# Minibinder substitutions against HypA

The target was hydrogenase maturation factor HypA from Clostridiales bacterium.

Target sequence: MHEASLANRFVQATLEEAAACGAGRVRAAGARIGELHGVIDRHLAGFYEAMTRGTIAEGARLVIERVAATSVCPECGSLVRGRPHFRRCPECGRAGLETVTGLEMELAWIEVE

Starting binder sequence: QLLTLTVTVGGRTYTLTFRPPARDSTRRFVVLFPVYYRDDDGRLVEARVRVVVSYDADRDVYRADVTVTVYRRVQ

The predicted pose of the binder on its target:
Amino acid sequence: MHEASLANRFVQATLEEAAACGAGRVRAAGARIGELHGVIDRHLAGFYEAMTRGTIAEGARLVIERVAATSVCPECGSLVRGRPHFRRCPECGRAGLETVTGLEMELAWIEVE
Amino acid sequence: QLLTLTVTVGGRTYTLTFRPPARDSTRRFVVLFPVYYRDDDGRLVEARVRVVVSYDADRDVYRADVTVTVYRRVQ
């Protein structure tokens, strides 16, 4: 995953939401990013800041919230913390856990004026 | 200093806790989150909740305007 492409998605979402409420300036935005994404937070924030220059979001702070990975056992329904690959369900021993959280990549909030 | 907002969508209740915008009627806080629930036909519904929080200076209260947009129904 390329941080610049991801930052562009967040910038476009920021501007779309700000326009929808008639805002003249974006002060900050929050992103939820799952821990399974190999994204360097500082690099993402740096691209976001650069790409907002000249827009109503110029100077806006990007706040990143990391979301822990969890999986579910398809056999017994138990929830398991951590990466799903090569793990067995601690309750029933079945492999093939399915990811529930940890792949988030979404704009969670903005603060505007 | 934190506000708590409860939203019910598809029979499920979601609680949001966030720092409010300034007590200034020109500021707003927009919260976005996905919701997933099963409709009456058993289909998985994917929707987005959008909450716009603003300060009503005349009444000295915060207001919340909630919009739910359904993206798709899947099995």
């Amino acid at each position: 995953m390329h941080e610049a492409s991801l930052a562009n998605r967040f910038v476009q979402a920021t501007l779309e939401e700000a326009a929808a409420c008639g805002a003249g300036r974006v002060r900050a935005a929050g992103a939820r990013i799952g821990e399974l994404h190999g994204v360097i937070d500082r690099h993402l924030a740096g691209f976001y800041e650069a790409m907002t220059r000249g827009t109503i979001a110029e100077g806006a702070r990007l706040v990143i919230e990391r979301v822990a990975a969890t999986s579910v056992c398809p056999e017994c329904g138990s929830l398991v913390r951590g990466r799903p690959h090569f793990r067995r369900c601690p309750e029933c021993g079945r492999a093939g856990l399915e990811t529930v959280t940890g792949l988030e990549m979404e704009l969670a909030w903005i603060e505007v004026e | 200093q934190l506000l708590t907002l409860t939203v019910t969508v598809g029979g499920r209740t979601y609680t949001l806790t966030f720092r409010p915008p300034a007590r200034d009627s020109t500021r707003r806080f927009v919260v976005l989150f996905p919701v997933y629930y099963r409709d009456d036909d058993g289909r998985l519904v994917e929707a987005r909740v959008r909450v716009v929080v603003s300060y009503d200076a005349d009444r000295d209260v915060y207001r919340a305007d909630v919009t739910v947009t359904v993206y798709r129904r899947v099995q």

All structures and binding effects described here were computed, and none were measured.

## The middle of binder strand 3

The substitution V31Q replaced a valine on the binder's third strand that only grazed target A108 and W109. Its predicted effect on binding was essentially null, and the starting design remained the parent sequence. The glutamine formed a hydrogen bond to the backbone of target A108, while binder F29 lost contact with target E111. The gain and the loss may have offset each other.

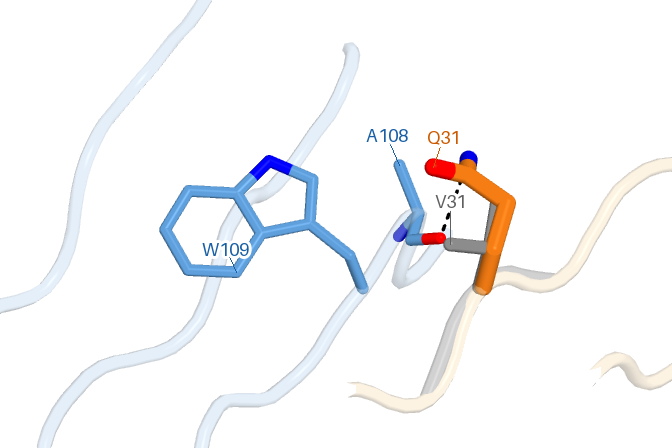
V31Q beside target A108 and W109, with the old side chain in gray, the new one in orange and target residues in blue. Each close-up shows one of several predicted models, with close polar atoms joined by dashes; the text counts only contacts that most of the models share.

F29V, on the same strand, replaced a phenylalanine that lay against target W109 and E111. The binder bearing it was predicted to stick better than the parent, and it became the new parent sequence. Valine kept the contact with target E111 and gave up the one with W109, so the contacts alone did not explain the gain. One possibility is that valine, a β-branched residue that favors extended backbones, steadied the strand that paired with the target.

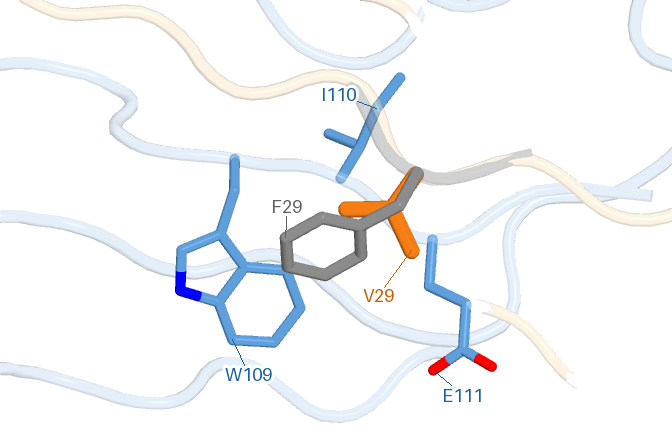
F29V with target W109, I110 and E111.

V31A shortened the valine that lightly touched target A108 and W109. The computation placed this variant about level with the parent, and it was not kept. Alanine brushed the same two residues, and binder R27 gained a salt bridge to target E111. The valine side chain had probably contributed little that could be lost.

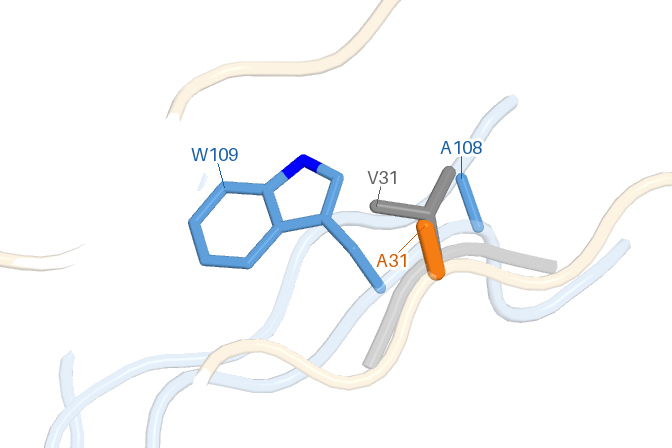
V31A with target A108 and W109.

L32Y changed a strand 3 leucine that rested against target E17 and L107 and shared a backbone hydrogen bond with target A108. The predicted effect was strongly unfavorable, so leucine stayed. Tyrosine retained those interactions, added contacts with target A108 and W109, and hydrogen-bonded to E17, which binder V30 now touched as well. However, binder R48 lost its salt bridge to target E17, and binder R50 lost its hydrogen bond to that residue's backbone. The ring may have fitted poorly in a space suited to an aliphatic side chain, despite making more contacts.

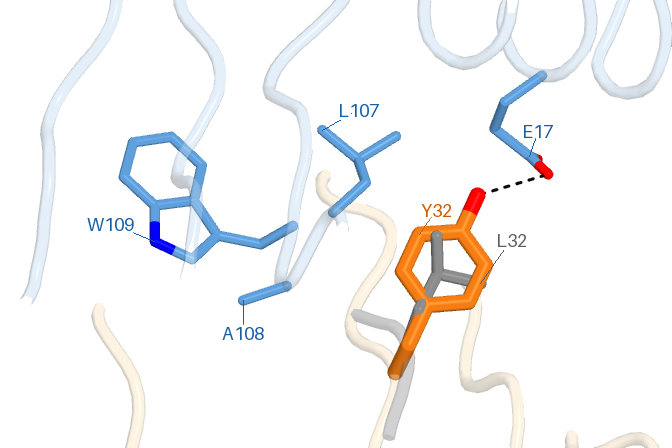
L32Y with target E17, L107, A108 and W109.

V30L enlarged a strand 3 valine that sat against target I110 and paired with it backbone to backbone. This binder was expected to hold the target less well than the parent and was set aside. Leucine kept both interactions and also reached target E17 and C21, while the salt bridge from binder R27 moved from target E113 to E111. A compact, β-branched side chain probably suited this spot better than a longer one extending toward the target helix.

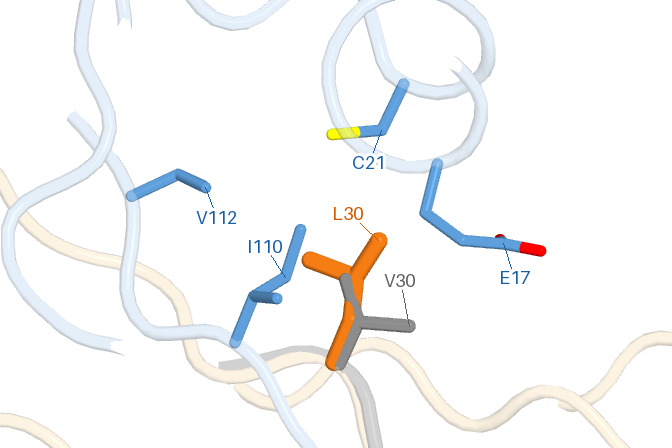
V30L with target E17, C21, I110 and V112.

## The backbone pairing along target A108 to V112

R28I replaced a strand 3 arginine that contacted target C21 and V112, hydrogen-bonded to the backbone of C21, and paired its own backbone with V112. Modelling placed the variant far below the parent, and it was dropped. The binder shifted on the target, leaving isoleucine against target E111. Binder R27 took over the hydrogen bonds to target C21 and V112 and left its former partners, target R27 and E113, while binder D24 formed a salt bridge with target R27. Isoleucine has no side-chain hydrogen bond donor, and the rearrangement apparently compensated poorly for the missing arginine.

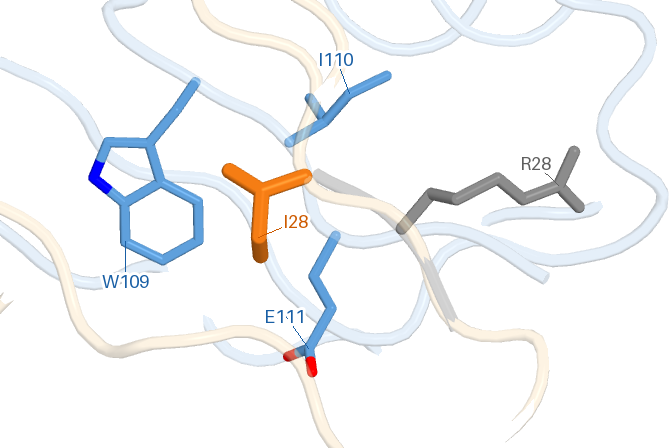
R28I with target W109, I110 and E111, showing the old binder laid onto the new pose.

L32I exchanged the leucine next to target E17 and L107 for its isomer. The predicted effect on binding was negligible, and the parent sequence was unchanged. Isoleucine touched the same residues and preserved the backbone hydrogen bond with target A108. Aliphatic character and size seemed to matter more here than where the side chain branched.

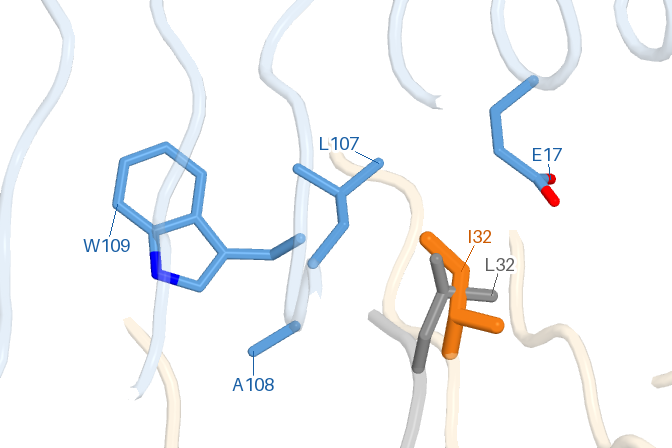
L32I with target E17, L107, A108 and W109.

V30D put an acidic residue in place of the valine that lay against target I110. The resulting binder was predicted to stick far worse than the parent and was not carried forward. It could not be placed reliably on the target, so its contacts were unknown. A carboxylate would probably be costly to bury against target I110, especially with the acidic target E17 nearby, and aspartate is also a poor strand former.

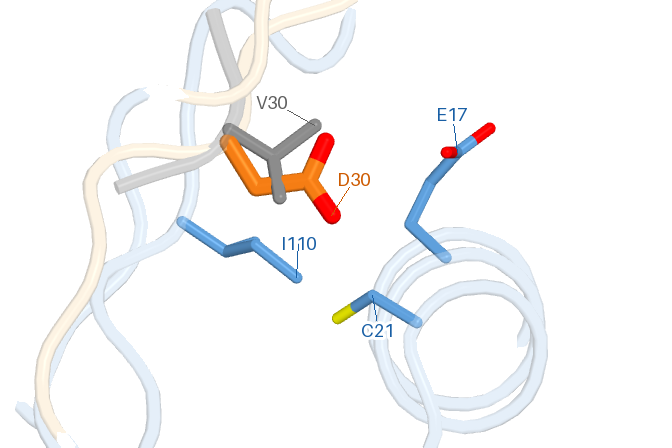
V30D laid onto the parent's pose, with target E17, C21 and I110.

R28Y placed an aromatic residue where arginine had engaged target C21 and V112. The prediction put it far below the parent, which was retained. Tyrosine nevertheless reproduced the arginine's contacts, including both hydrogen bonds, and the only loss was the packing between binder R27 and target R27. These contacts did not account for so large a drop. Arginine's flexibility, or its positive charge near an acidic stretch of the target, may have mattered.

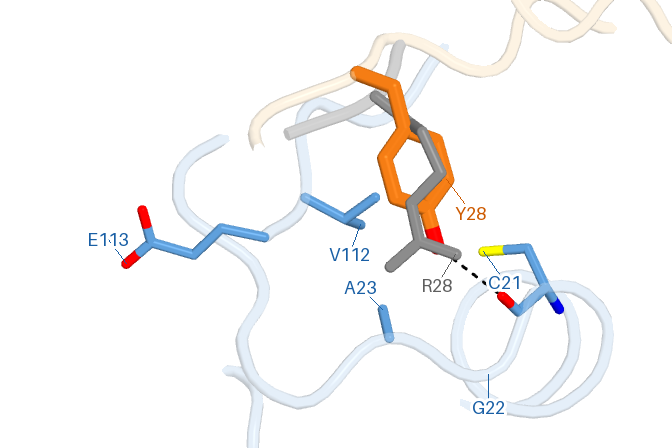
R28Y with target C21, G22, A23, V112 and E113.

R28V substituted a small, β-branched residue for the same arginine, which spanned target C21 and V112. Its computed effect on binding was unfavorable, and arginine stayed. As with isoleucine, the binder moved and the new side chain met target E111. Binder R27 again left target R27 and E113 to bond with C21 and V112. Taken together, the three substitutions suggested that position 28 depended on arginine's combination of reach, flexibility and charge.

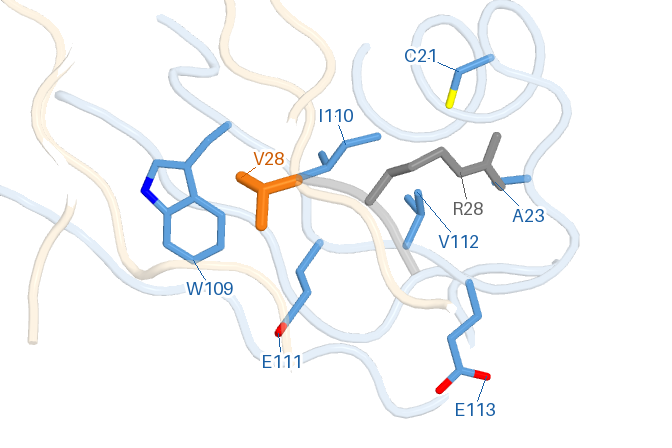
R28V with target C21, A23 and W109 through E113.

## Binder strand 4 and the target helix

R48Q removed the charge from a strand 4 arginine that formed a salt bridge with E17 on the target helix. The binder bearing it was expected to stick about as well as the parent, and it was not adopted. Glutamine made only marginal contact with target E17. The salt bridge therefore seemed to add little, as is common when water competes for a charged pair.

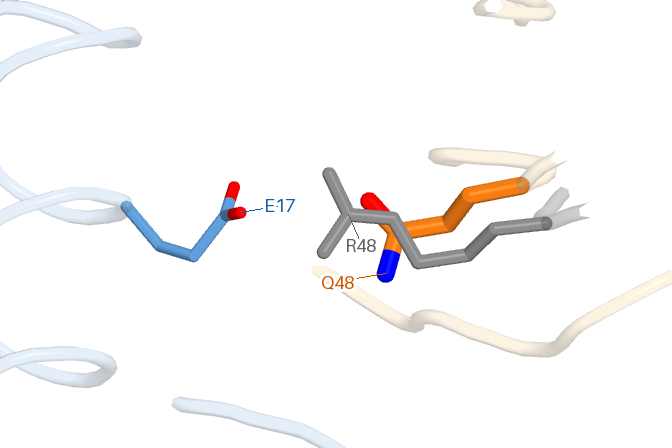
R48Q with target E17.

R50F replaced another strand 4 arginine, which made both a salt bridge to target E17 and a hydrogen bond to its backbone. Modelling ranked this variant far below the parent, and it was discarded. Phenylalanine lay against target E17 and C21. Elsewhere, binder R27 gained a salt bridge to target E111, binder V30 reached target C21, and binder L32 reached target A108. A rigid, bulky ring may have sat badly against the helix and shielded the E17 carboxylate from water, although the contacts did not establish the cause.

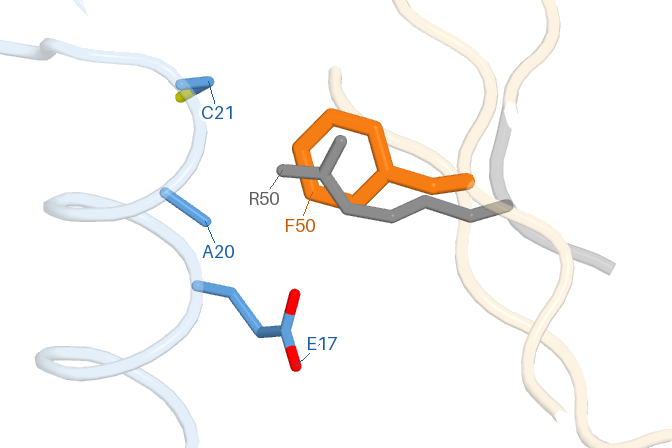
R50F with target E17, A20 and C21.

## The flank along target W109 to E113

V31Y introduced a large ring at the strand 3 position where valine skimmed target A108 and W109. The predicted effect was again close to null, and valine was retained. Tyrosine and binder V29 both settled against target W109, and binder R27 switched its salt bridge from target E113 to E111. With glutamine, alanine and tyrosine all tolerated, the side chain at position 31 appeared to have little influence.

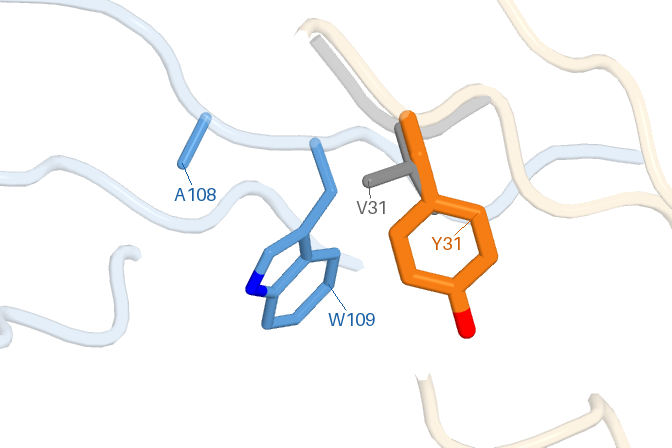
V31Y with target A108 and W109.

R27F changed the binder's loop arginine just before strand 3, which formed a salt bridge with target E113 and lay against the like-charged target R27. This binder was predicted to stick worse than the parent and was not kept. Phenylalanine touched target R27 and E113, binder V29 lost its contact with target E111, and binder R50 gained one with target A20. Removing the repulsion between the two arginines probably did not repay the lost attraction to the target's glutamates.

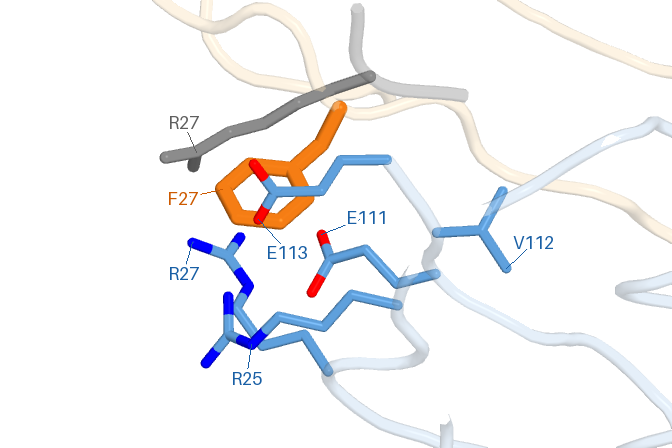
Binder R27F with target R25, R27, E111, V112 and E113.

## The residues around target E17

R50A cut back the strand 4 arginine that bonded to both the side chain and the backbone of target E17. The computation placed the variant above the parent, and it became the new parent sequence, now carrying F29V and R50A. Alanine scarcely reached target E17, while binder R27 gained a salt bridge with target E111 and binder L32 gained contact with target A108. Both gains had also appeared with R50F, so they could not explain the result alone. A small residue may have let the binder settle beside the helix more easily than either arginine or phenylalanine did.

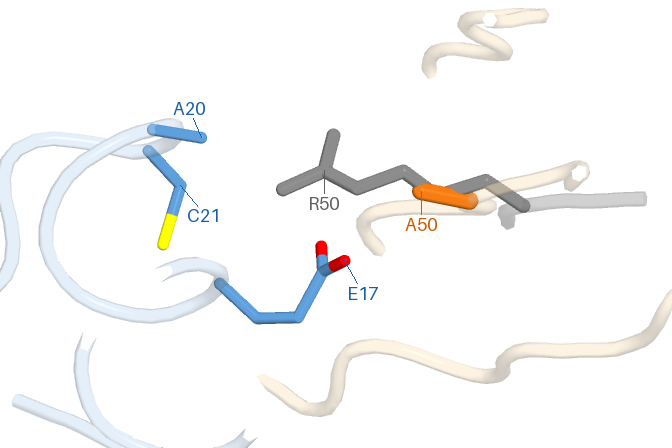
R50A with target E17, A20 and C21.

L32H replaced the strand 3 leucine, which in this parent touched target E17, L107 and A108. Its predicted effect was strongly unfavorable, and the parent stood. No dependable bound arrangement emerged, so new contacts could not be assigned. The flat, polar imidazole was probably a poor substitute for an aliphatic group beside target L107.

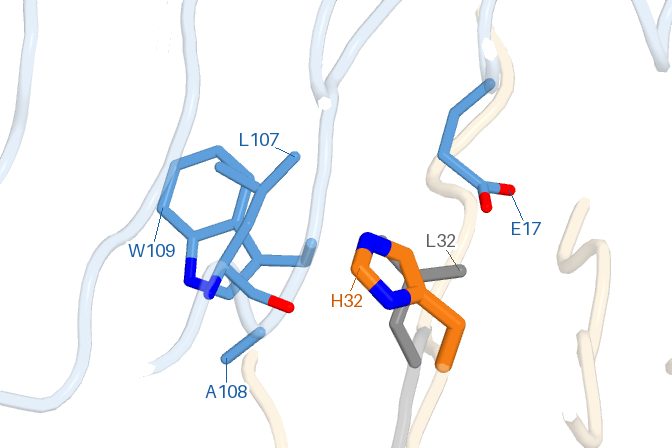
L32H with target E17, L107, A108 and W109.

L32Y was then made in the parent carrying R50A, again replacing the leucine against target E17, L107 and A108. The binder was expected to stick far worse than this parent too, and leucine remained. Tyrosine kept the backbone bond with target A108, hydrogen-bonded to E17 and lay against E17, A108, W109 and I110, but it no longer contacted L107. This time the salt bridge from binder R48 survived. That pointed to the fit of the ring itself, more than disturbed arginine contacts, as the likely problem in both backgrounds.

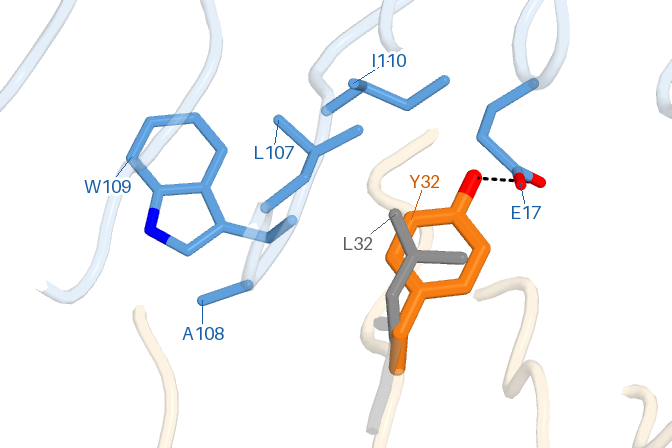
L32Y with target E17, L107, A108, W109 and I110.

R48N replaced the remaining strand 4 arginine that formed a salt bridge with target E17. The prediction placed it about level with the parent, so arginine was kept. Asparagine made a hydrogen bond to target E17 instead. As with R48Q, a neutral polar residue seemed sufficient, even with binder R50 gone.

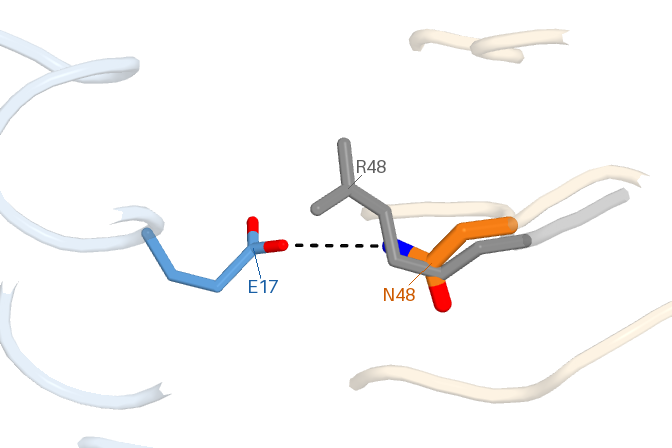
R48N with target E17.

## The whole interface

The best design carried F29V and R50A. It was predicted to bind far better than the starting design, and its interface was modelled with confidence.

Final binder sequence: QLLTLTVTVGGRTYTLTFRPPARDSTRRVVVLFPVYYRDDDGRLVEARVAVVVSYDADRDVYRADVTVTVYRRVQ

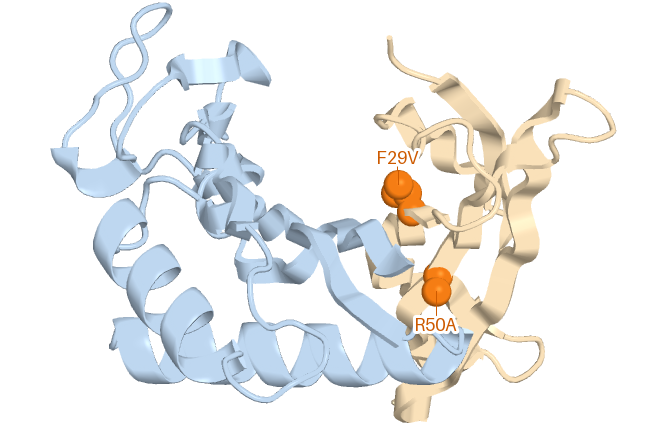
The final complex, with the target in pale blue, the binder in pale orange and the side chains changed by F29V and R50A as orange spheres.

The predictions favored a binder strand paired with the edge of the target's sheet, through backbone hydrogen bonds from binder positions 28, 30 and 32 to target V112, I110 and A108, respectively. These positions carried the interface. They did best with arginine at 28, reaching to target C21, a compact valine at 30, and an aliphatic leucine or isoleucine at 32.

Around that core, the predictions preferred arginine at binder position 27, near target E111 and E113, valine over phenylalanine at 29, and a small alanine at 50. Binder position 31 accepted small, polar and aromatic side chains alike, and position 48 accepted neutral amides in place of arginine. Salt bridges to target E17 appeared dispensable.

The predictions argued against aromatic rings at binder positions 27, 28, 32 and 50, β-branched hydrophobic residues at 28, and a longer or acidic side chain at 30. Several variants added contacts yet lost predicted affinity, whereas both retained substitutions made a side chain smaller. This suggested that a comfortable fit along the paired strands counted for more than extra contact with the target.